The surface this binder covers belongs to a bacterial addiction module antidote protein of the HigA family. It consists of a helix bearing both glutamates and hydrophobic side chains, next to a largely nonpolar patch where two other helices meet a short loop.

The target sequence is MPGKSKSRTTTSRGVVRRLPKKRPPTHPGEMLLEEFLQPMGISQSAFAQRLGVSYPRLNEIVNGHRSVTPDTALRLAQVLGMSADFWLGLQQDWDLWQAMHGDGAEEISRLEPIVHGGT

The starting binder, a 65-residue minibinder, is PSEEFERARQRMREEVERRKGTSSPEEIKAAVLRILEEALRGGLSREDRRELVKEAYRLLAELER

Computed backbone of the complex, before any changes:
């Protein structure tokens, strides 16, 4: 593509549309702790029992050191009513933001798109 | 509070009023939670997000009366 600045605009235009541009998204563990457990007055120990997971596993999620898996997302949906898609979406947003701002981001931005590989 | 917060809060309240008497409580709860989910994935401040969750669950609790 001969365009000077258009390739960067084109690259960013369709890649990530949901993420906030200036703020990191909320990790699902932070969302769980601050917006559900704390206001409801439920301890992590009690909630781990309710979910059927070990306390260390829940604590690591809450602290942002462990990802929400599909299994955990389904358990959260069953117990809290917020869909599994919601919990997995928060995890996806977090993972994308970390990758976009991580060590590999510059290399990724320099990859050549195939979309304009026509004749 | 932000305009994004007020829009979400109003949408939840309107959804409850619109469906009251015509939809089951479970359907109304699902509709409210979908609006909340969309807003929480947006760019709300920490304070606004907390207040929005409180509002959503307040509305859900009212449906059980």
């Amino acid at each position: 593509m001969p365009g000077k600045s258009k390739s960067r605009t084109t690259t960013s235009r369709g890649v990530v549309r949901r993420l906030p541009k200036k703020r990191p998204p909320t990790h699902p563990g932070e969302m769980l702790l601050e917006e559900f457990l704390q206001p409801m007055g439920i301890s992590q120990s009690a909630f781990a029992q309710r979910l059927g997971v070990s306390y260390p596993r829940l604590n690591e999620i809450v602290n942002g050191h462990r990802s929400v898996t599909p299994d955990t997302a389904l358990r959260l949906a069953q117990v809290l009513g917020m869909s599994a898609d919601f919990w997995l979406g928060l995890q996806q947003d977090w993972d994308l933001w970390q990758a976009m701002h991580g060590d590999g981001a510059e290399e990724i931005s320099r990859l050549e798109p195939i979309v304009h590989g026509g004749t | 509070p932000s305009e994004e917060f007020e829009r979400a809060r109003q949408r939840m309240r309107e959804e409850v009023e619109r469906r009251k008497g015509t939809s089951s409580p479970e359907e109304i709860k699902a509709a409210v939670l979908r609006i909340l989910e969309e807003a929480l994935r947006g760019g709300l401040s920490r304070e606004d997000r907390r207040e929005l969750v409180k509002e959503a669950y307040r509305l859900l609790a009212e449906l059980e009366r």

The binder presents its second and third helices to this surface. On the second, L33, L36, E37 and L40 lie against target G81, M82, S83, F86 and M31, while R41 reaches target G89 and D93. On the third, R46 and R49 face target E30, E34 and E35, and V53 and Y57 rest on target F36.

Every structure and outcome here is a computed prediction, and none is a laboratory measurement. Each design is made from, and compared with, the best so far, called the baseline. Mutations are always in the binder.

## Design 1: S45N

Binder S45, in the loop between the second and third helices, only grazes target R23. With S45N, predicted binding goes up, and this design becomes the baseline.

N45 has no lasting contact with the target. Nearby, binder R46 gains a salt bridge to target E35 and binder L40 reaches target F36, although binder R49 loses its bridges to target E30 and E34. The benefit may be indirect, through the shape of the loop.

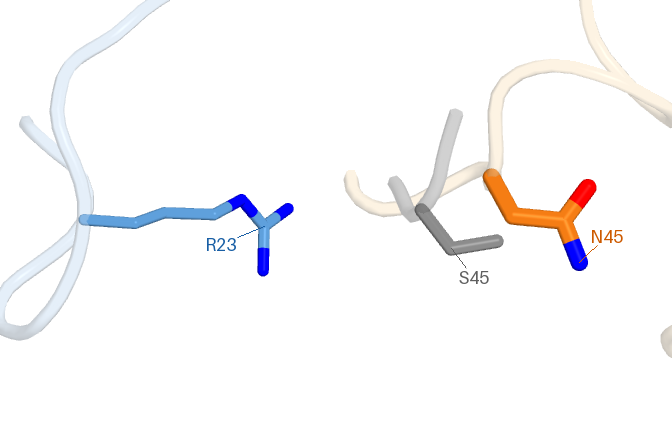
S45N near target R23, with the old side chain in gray, the new one in orange and target residues in blue. In every panel, a dashed line is a polar contact in that particular model; the text follows the consensus of the predictions, so the two can differ.

## Design 2: L33F

Binder L33, on the second helix, lies against target G81 and M82. For the L33F variant, the computed result is parity with the baseline, which is kept.

F33 covers the same residues, so the ring appears to fit without adding much. Along the third helix, some contacts with target E35 and P39 fade.

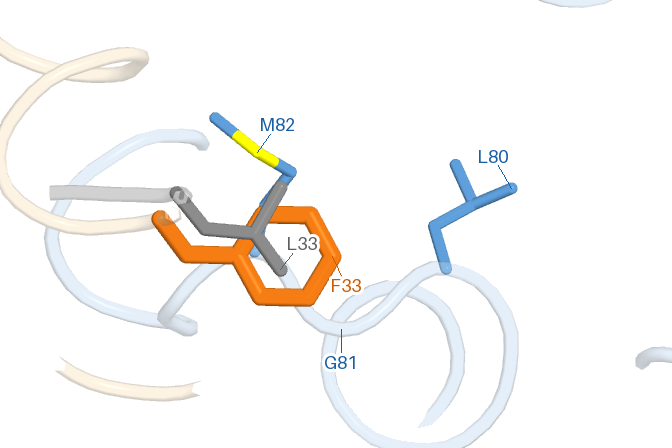
L33F beside target L80, G81 and M82.

## Design 3: E37W, L40Y, G43D

Binder E37 hydrogen-bonds to target S83, including its backbone, and lies against target M82 and F86. Binder L40 touches target M31, F36 and F86, and loop residue G43 has no steady partner. Modelling E37W, L40Y and G43D together suggests much poorer binding, and the design is set aside.

No reliable arrangement of the complex emerges. Tryptophan cannot accept hydrogen bonds as a carboxylate does, which makes E37W a plausible cause, but the mutations cannot be separated here.

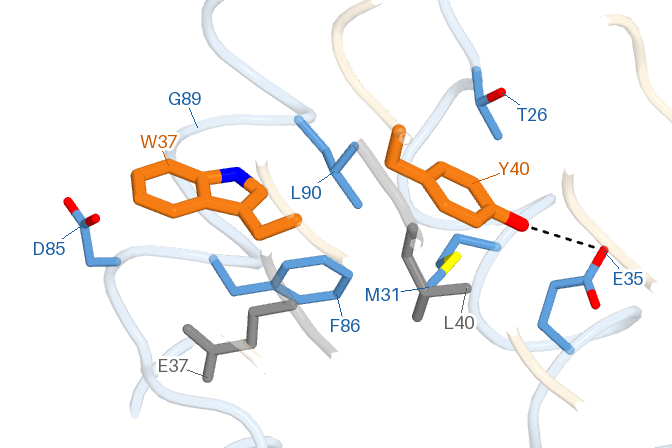
E37W and L40Y among target M31, E35, D85 and F86.

## Design 4: Y57W

Binder Y57, on the third helix, touches target F36, M40 and L80 and hydrogen-bonds to the backbone of that leucine. When Y57W is introduced, the predicted complex is tighter, and the baseline now carries N45 and W57.

W57 only brushes target F36 and L80, so its own contacts do not explain the gain. Elsewhere, binder R49 recovers its salt bridges to target E30 and E34, while binder L33 loosens.

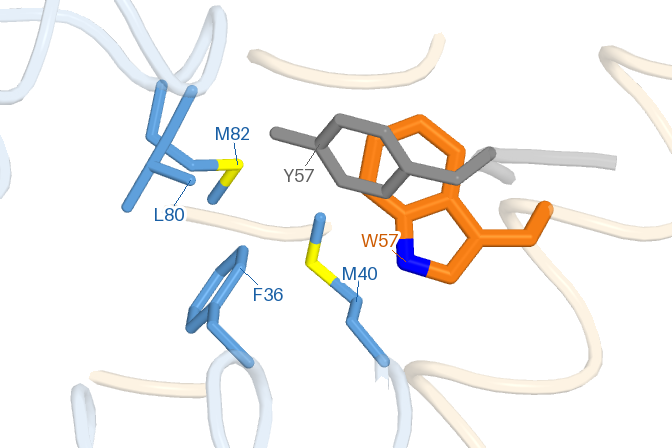
Y57W beside target F36, M40, L80 and M82.

## Design 5: R49F

Binder R49 forms salt bridges with target E30, E34 and E35, hydrogen-bonds to target T26 and leans on target M31. According to the model, R49F probably impairs recognition severely, and it is dropped.

The binder can no longer be placed with confidence. Phenylalanine offers neither charge nor hydrogen bonds, and would likely leave the clustered glutamates partly covered and short of a partner.

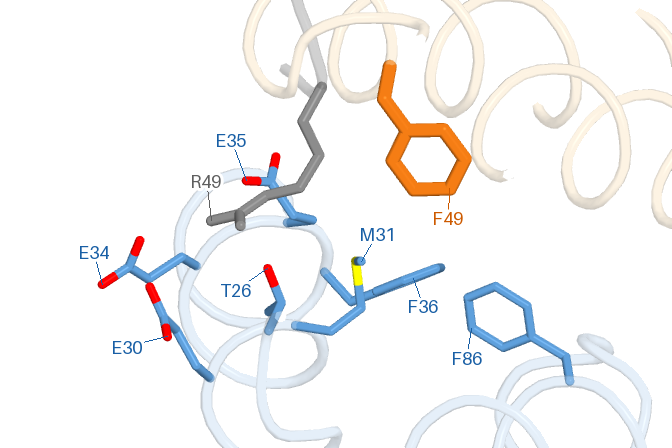
R49F facing target T26, E30, M31, E34 and E35.

## Design 6: L33F, R46K, R50K

Binder L33 now just skims target G81 and M82. On the third helix, R46 pairs with target E30 and E34, and R50 pairs with target E35 and hydrogen-bonds to the backbone of target E34. With L33F, R46K and R50K, predicted binding stays about level, so the baseline stands.

Both lysines reproduce the arginines' contacts, and F33 sits more fully against the target loop. In this arrangement, keeping the positive charges seems to suffice, though opposing effects could be cancelling.

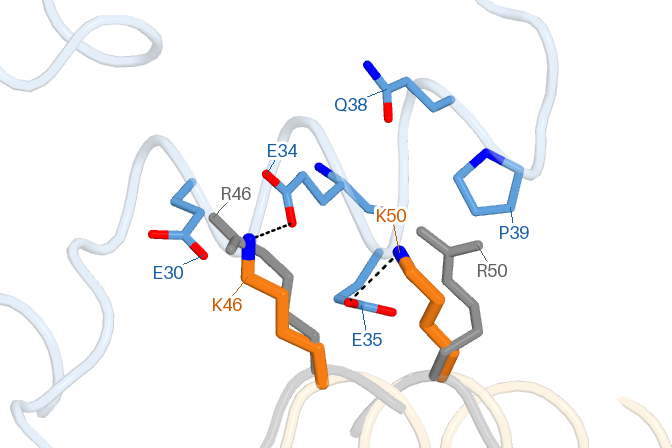
R46K and R50K near target E30, E34, E35 and P39.

## Design 7: L40Y

Binder L40, at the end of the second helix, rests against target M31 and F86. For L40Y alone, the computed result is a loss relative to the baseline, which is retained.

Y40 adds contact with target F36 and a hydrogen bond to target E35, but the binder shifts, and its R41 leaves target F86 and G89. Making room for the ring apparently costs more here than the new contacts return.

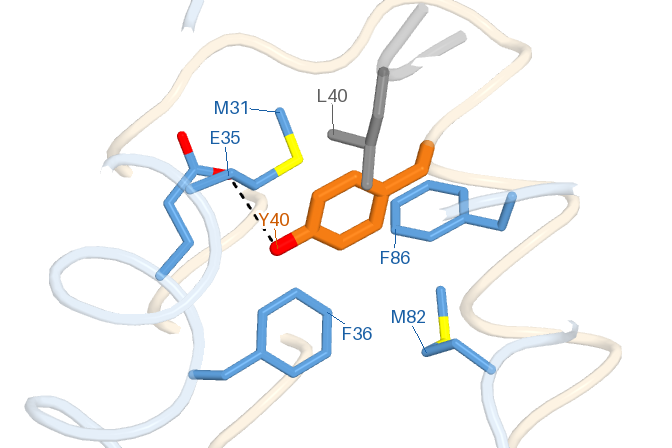
L40Y among target M31, E35, F36, M82 and F86.

## Design 8: E38D, R49K, R50K

Binder E38 has no steady target contact, R49 engages target T26, E30, M31, E34 and E35, and R50 engages target E34 and E35. Modelling E38D, R49K and R50K suggests far weaker binding, and none is adopted.

D38 remains out of contact. K49 keeps only the hydrogen bond to target T26, and K50 only the bridge to target E35. Since R50K was tolerated in design 6, suspicion falls on R49K, though it is not isolated. Arginine's broad guanidinium group can span several carboxylates more readily than lysine's single amine.

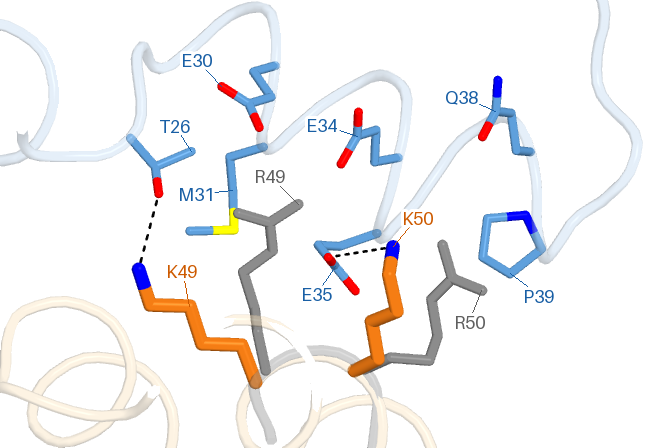
R49K and R50K near target T26, E30, E34 and E35.

## Design 9: L40F

Binder L40 again starts against target M31 and F86. When L40F is introduced, the modelled complex is much weaker, and the baseline is unchanged.

F40 touches the same residues, but the binder moves and its R41 again loses target F86 and G89. Phenylalanine seems to impose the same cost in bulk as tyrosine, without a hydroxyl to recover part of it at target E35.

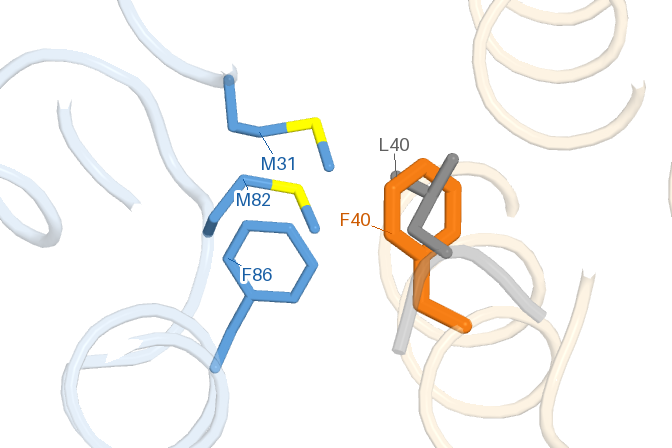
L40F beside target M31, M82 and F86.

## Design 10: G42Y, R46Y, W57Y

Binder loop residue G42 grazes target P20 and K21, R46 pairs with target E30 and E34, and W57 brushes target F36 and L80. G42Y, R46Y and W57Y together are predicted to impair recognition greatly, and are discarded.

Y42 meets target R18, and Y57 restores the hydrogen bond to target L80. Y46, however, offers just a hydrogen bond to target E30, and binder R49 loses its bridges to target E30 and E34. Weaker charge pairing is a likely contributor, although losing the flexible glycine or the previously favorable W57 may also matter.

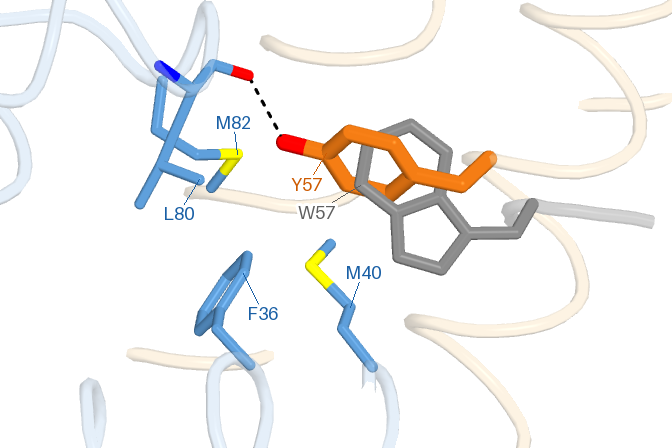
W57Y beside target F36, M40, L80 and M82.

## Design 11: K29R, L40Y, D48E

Binder K29, on the second helix, and D48, on the third, have no steady target partners, while L40 touches target M31 and F86. With K29R, L40Y and D48E, predicted binding rises, and all three enter the baseline.

The binder shifts, again drawing its R41 away from target F86 and G89. R29 hydrogen-bonds to the backbone of target V79, and E48 stays out of contact. Y40 spreads over target M31, F36, M82 and F86 and hydrogen-bonds to target E35. Because L40Y alone was unfavorable, the gain needs at least one of its companions. Perhaps R29 steadies the shifted position from farther along the helix.

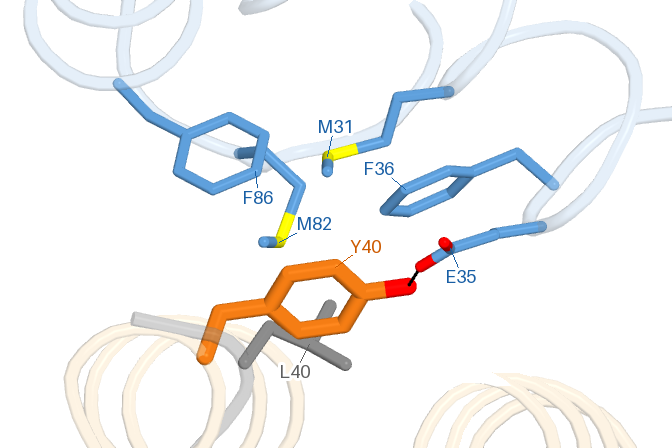
L40Y among target M31, E35, F36, M82 and F86, with the old binder laid onto the new pose.

## Design 12: R46K

Binder R46 now bridges to target E30 and E35 and lies along target E34 and E35. For R46K, the computed result is a large loss, so the arginine stays.

K46 pairs with target E30 and E34 but gives up target E35, and binder Y40 loses its hold on target E35, F36 and M82. The same mutation was tolerated within design 6, before Y40 was present. The shifted interface appears to depend on arginine and tyrosine engaging target E35 together.

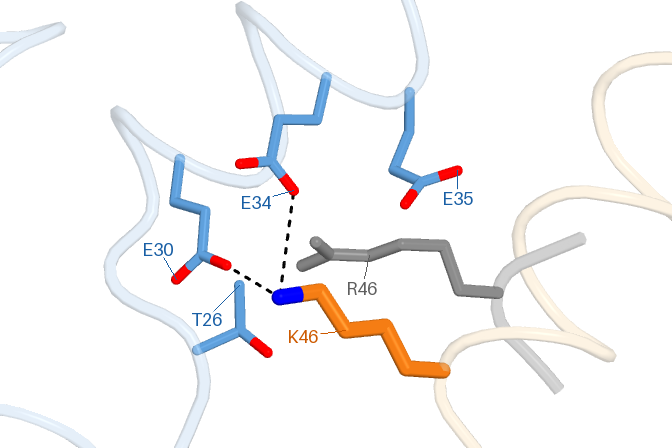
R46K near target T26, E30, E34 and E35.

## Design 13: R29A, L36K, R46H

Binder R29 bonds to the backbone of target V79, L36 rests on target M82, and R46 pairs with target E30 and E35. Modelling R29A, L36K and R46H suggests a steep fall in binding, and the baseline stays.

The predicted placement is too uncertain to assign contacts. Any of the mutations could contribute: alanine has no side-chain hydrogen-bond donor, lysine brings charge to a nonpolar contact, and histidine is short and mostly neutral.

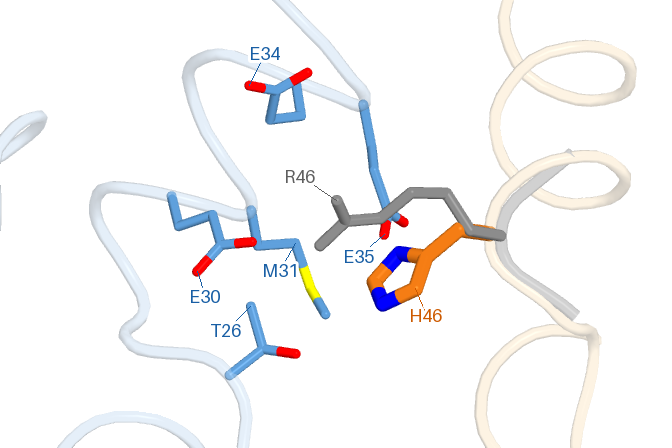
R46H near target E30, E34 and E35, with the variant laid onto the earlier design's pose.

## Design 14: R29K, E37Q, R50M

Binder R29 bonds to target V79, E37 bonds to target S83, and R50 bonds to the backbone of target E34 while touching target E35 and P39. When R29K, E37Q and R50M are introduced, the predicted complex is far weaker, and they are not kept.

Again there is no dependable structure. These mutations roughly preserve size but alter hydrogen bonding or charge, so shape alone seems insufficient at one or more of the positions.

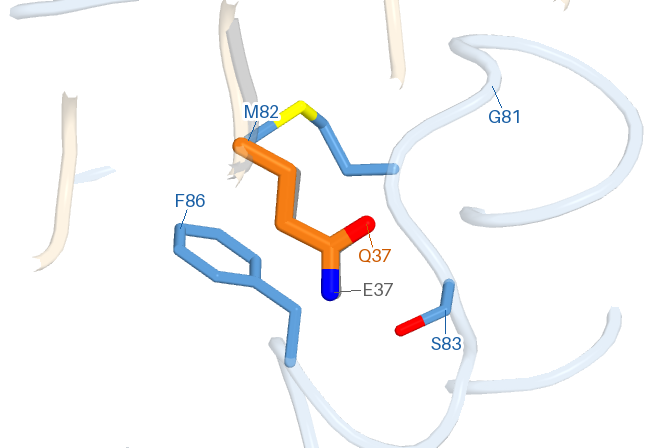
E37Q near target M82, S83 and F86, with the variant laid onto the earlier design's pose.

## Design 15: L33F, K54L, W57Y

Binder L33 touches target G81, and on the third helix K54 touches target P39 while W57 meets target M40 and L80. According to the model, L33F, K54L and W57Y together probably enhance recognition, and this design becomes the baseline.

F33 spans target L80, G81 and M82, and L54 covers target P39 and M40. Y57 touches target M40 and regains the hydrogen bond to the backbone of target L80. Fuller coverage of this nonpolar patch plausibly explains the gain, but no single mutation can take the credit.

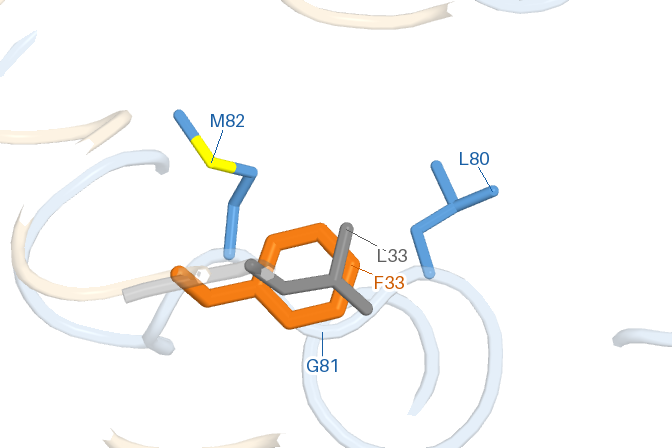
L33F against target L80, G81 and M82.

## Design 16: E37H

Binder E37 still hydrogen-bonds to target S83 and lies against target M82 and F86. With E37H, predicted binding drops sharply, and the glutamate is retained.

The model finds no convincing way to seat the binder. This mutation isolates position 37, and agrees with the designs containing tryptophan or glutamine there. A carboxylate can accept hydrogen bonds from both a serine hydroxyl and a backbone amide, which the replacements probably cannot match.

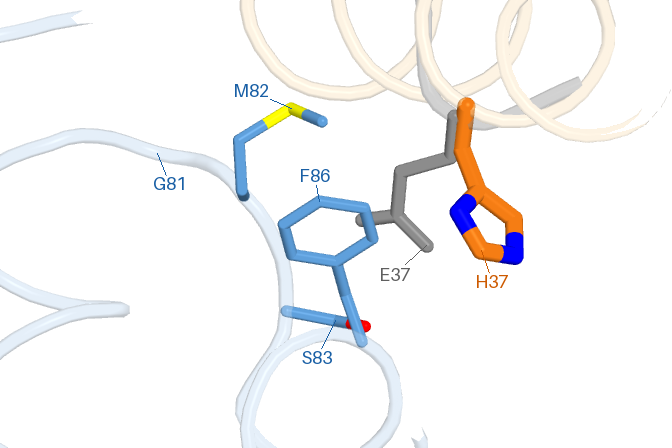
E37H near target M82, S83 and F86, with the variant laid onto the earlier design's pose.

## Design 17: Y40L, N45S, L54K

Binder Y40 touches target M31, F36, M82 and F86 and bonds to target E35. Binder N45 has no steady partner, and L54 covers target P39 and M40. Y40L, N45S and L54K restore the starting residues, and the computed result is a large loss, leaving the baseline in place.

L40 lacks the contacts with target E35 and M82, and neither S45 nor K54 holds the target. Binder R41 returns to target F86, but also nears the like charge of target R18. The reverted residues appear to matter as a group, with individual shares unknown.

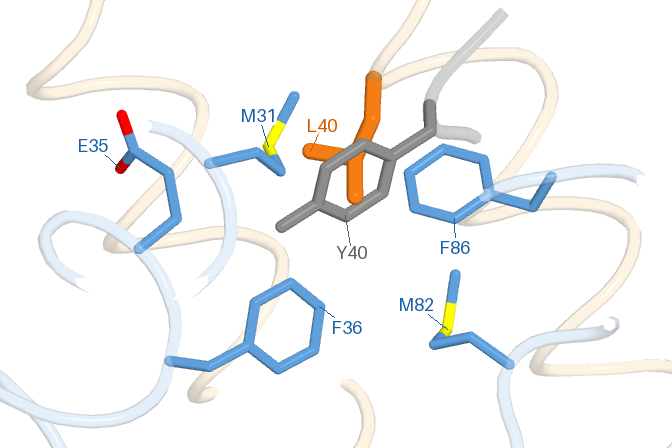
Y40L among target M31, E35, F36, M82 and F86.

## Design 18: R46H

Binder R46 bridges to target E30 and E35 and lies along target E34. Modelling R46H alone suggests poorer binding, so it is not adopted.

H46 stays against target E34 and E35 and hydrogen-bonds to the latter, but forms no salt bridge. Binder R50 also lets go of target E34. The loss is milder than with lysine in design 12, perhaps because histidine preserves contact with target E35, although the baselines differ.

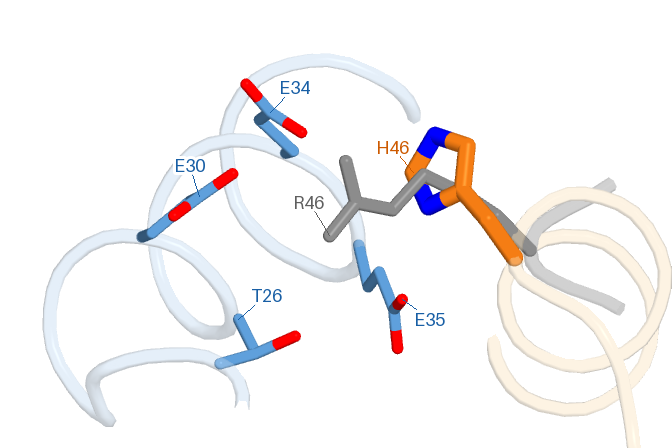
R46H near target T26, E30, E34 and E35.

## Design 19: F33L, R49Y, R50E

Binder F33 covers target L80, G81 and M82, R49 pairs with target E35, and R50 pairs with target E34 while touching target E35 and P39. When F33L, R49Y and R50E are introduced, the predicted complex is much weaker, and the baseline is kept.

No trustworthy placement results. Removing both arginines and setting a glutamate opposite an acidic helix probably replaces attraction with repulsion, though the smaller residue at position 33 may contribute.

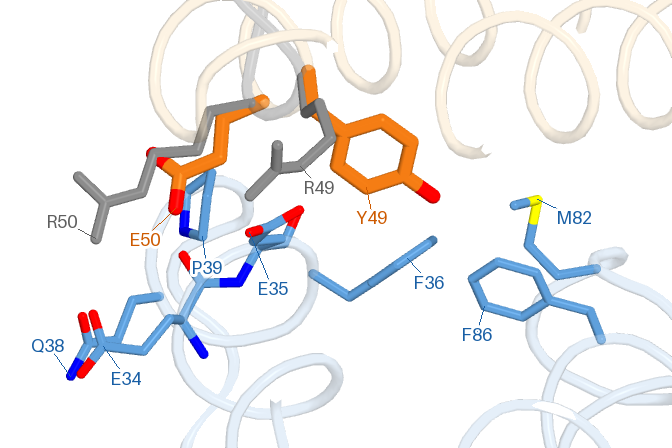
R49Y and R50E near target E34, E35 and P39, with the variant laid onto the earlier design's pose.

## What the target asks of a binder

The best design overall is design 15, which differs from the start by K29R, L33F, L40Y, S45N, D48E and K54L. It has a confidently modelled interface and is predicted to bind far better than the starting binder.

Its sequence is PSEEFERARQRMREEVERRKGTSSPEEIRAAVFRILEEAYRGGLNREERRELVLEAYRLLAELER

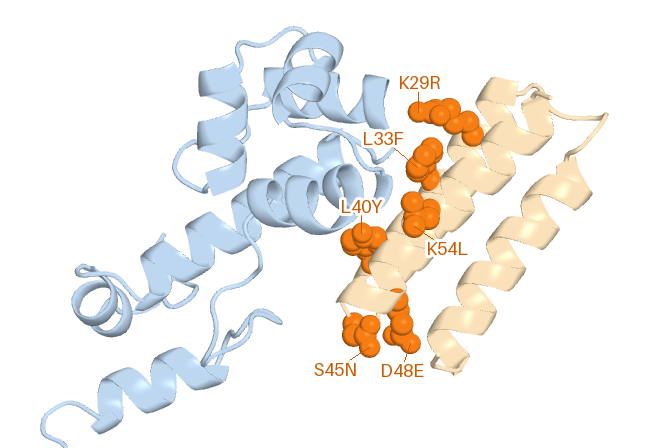
The whole final complex, with the target in pale blue, the binder in pale orange and the side chains that differ from the start as orange spheres.

The predictions favor a glutamate at binder position 37, hydrogen-bonded to target S83, and arginines at 46, 49 and 50 facing target E30, E34 and E35. Lysine can substitute at 46 and 50 in one setting, but is predicted to be costly at 46 once Y40 is in place.

Around these polar contacts, they favor hydrophobic coverage: binder F33 and L36 over the target's G81 and M82 loop, V53 on target F36, and L54 on target P39 and M40. Position 57 takes an aromatic residue, with tryptophan preferred early and tyrosine present in the best combination. Y40 links the nonpolar patch to target E35, but appears in an improved design only alongside R29 and E48. N45 is favored without a steady target contact of its own.

The predictions argue against replacing binder E37, removing positive charge or adding negative charge opposite the target's glutamates, and placing a ring at position 40 without supporting mutations.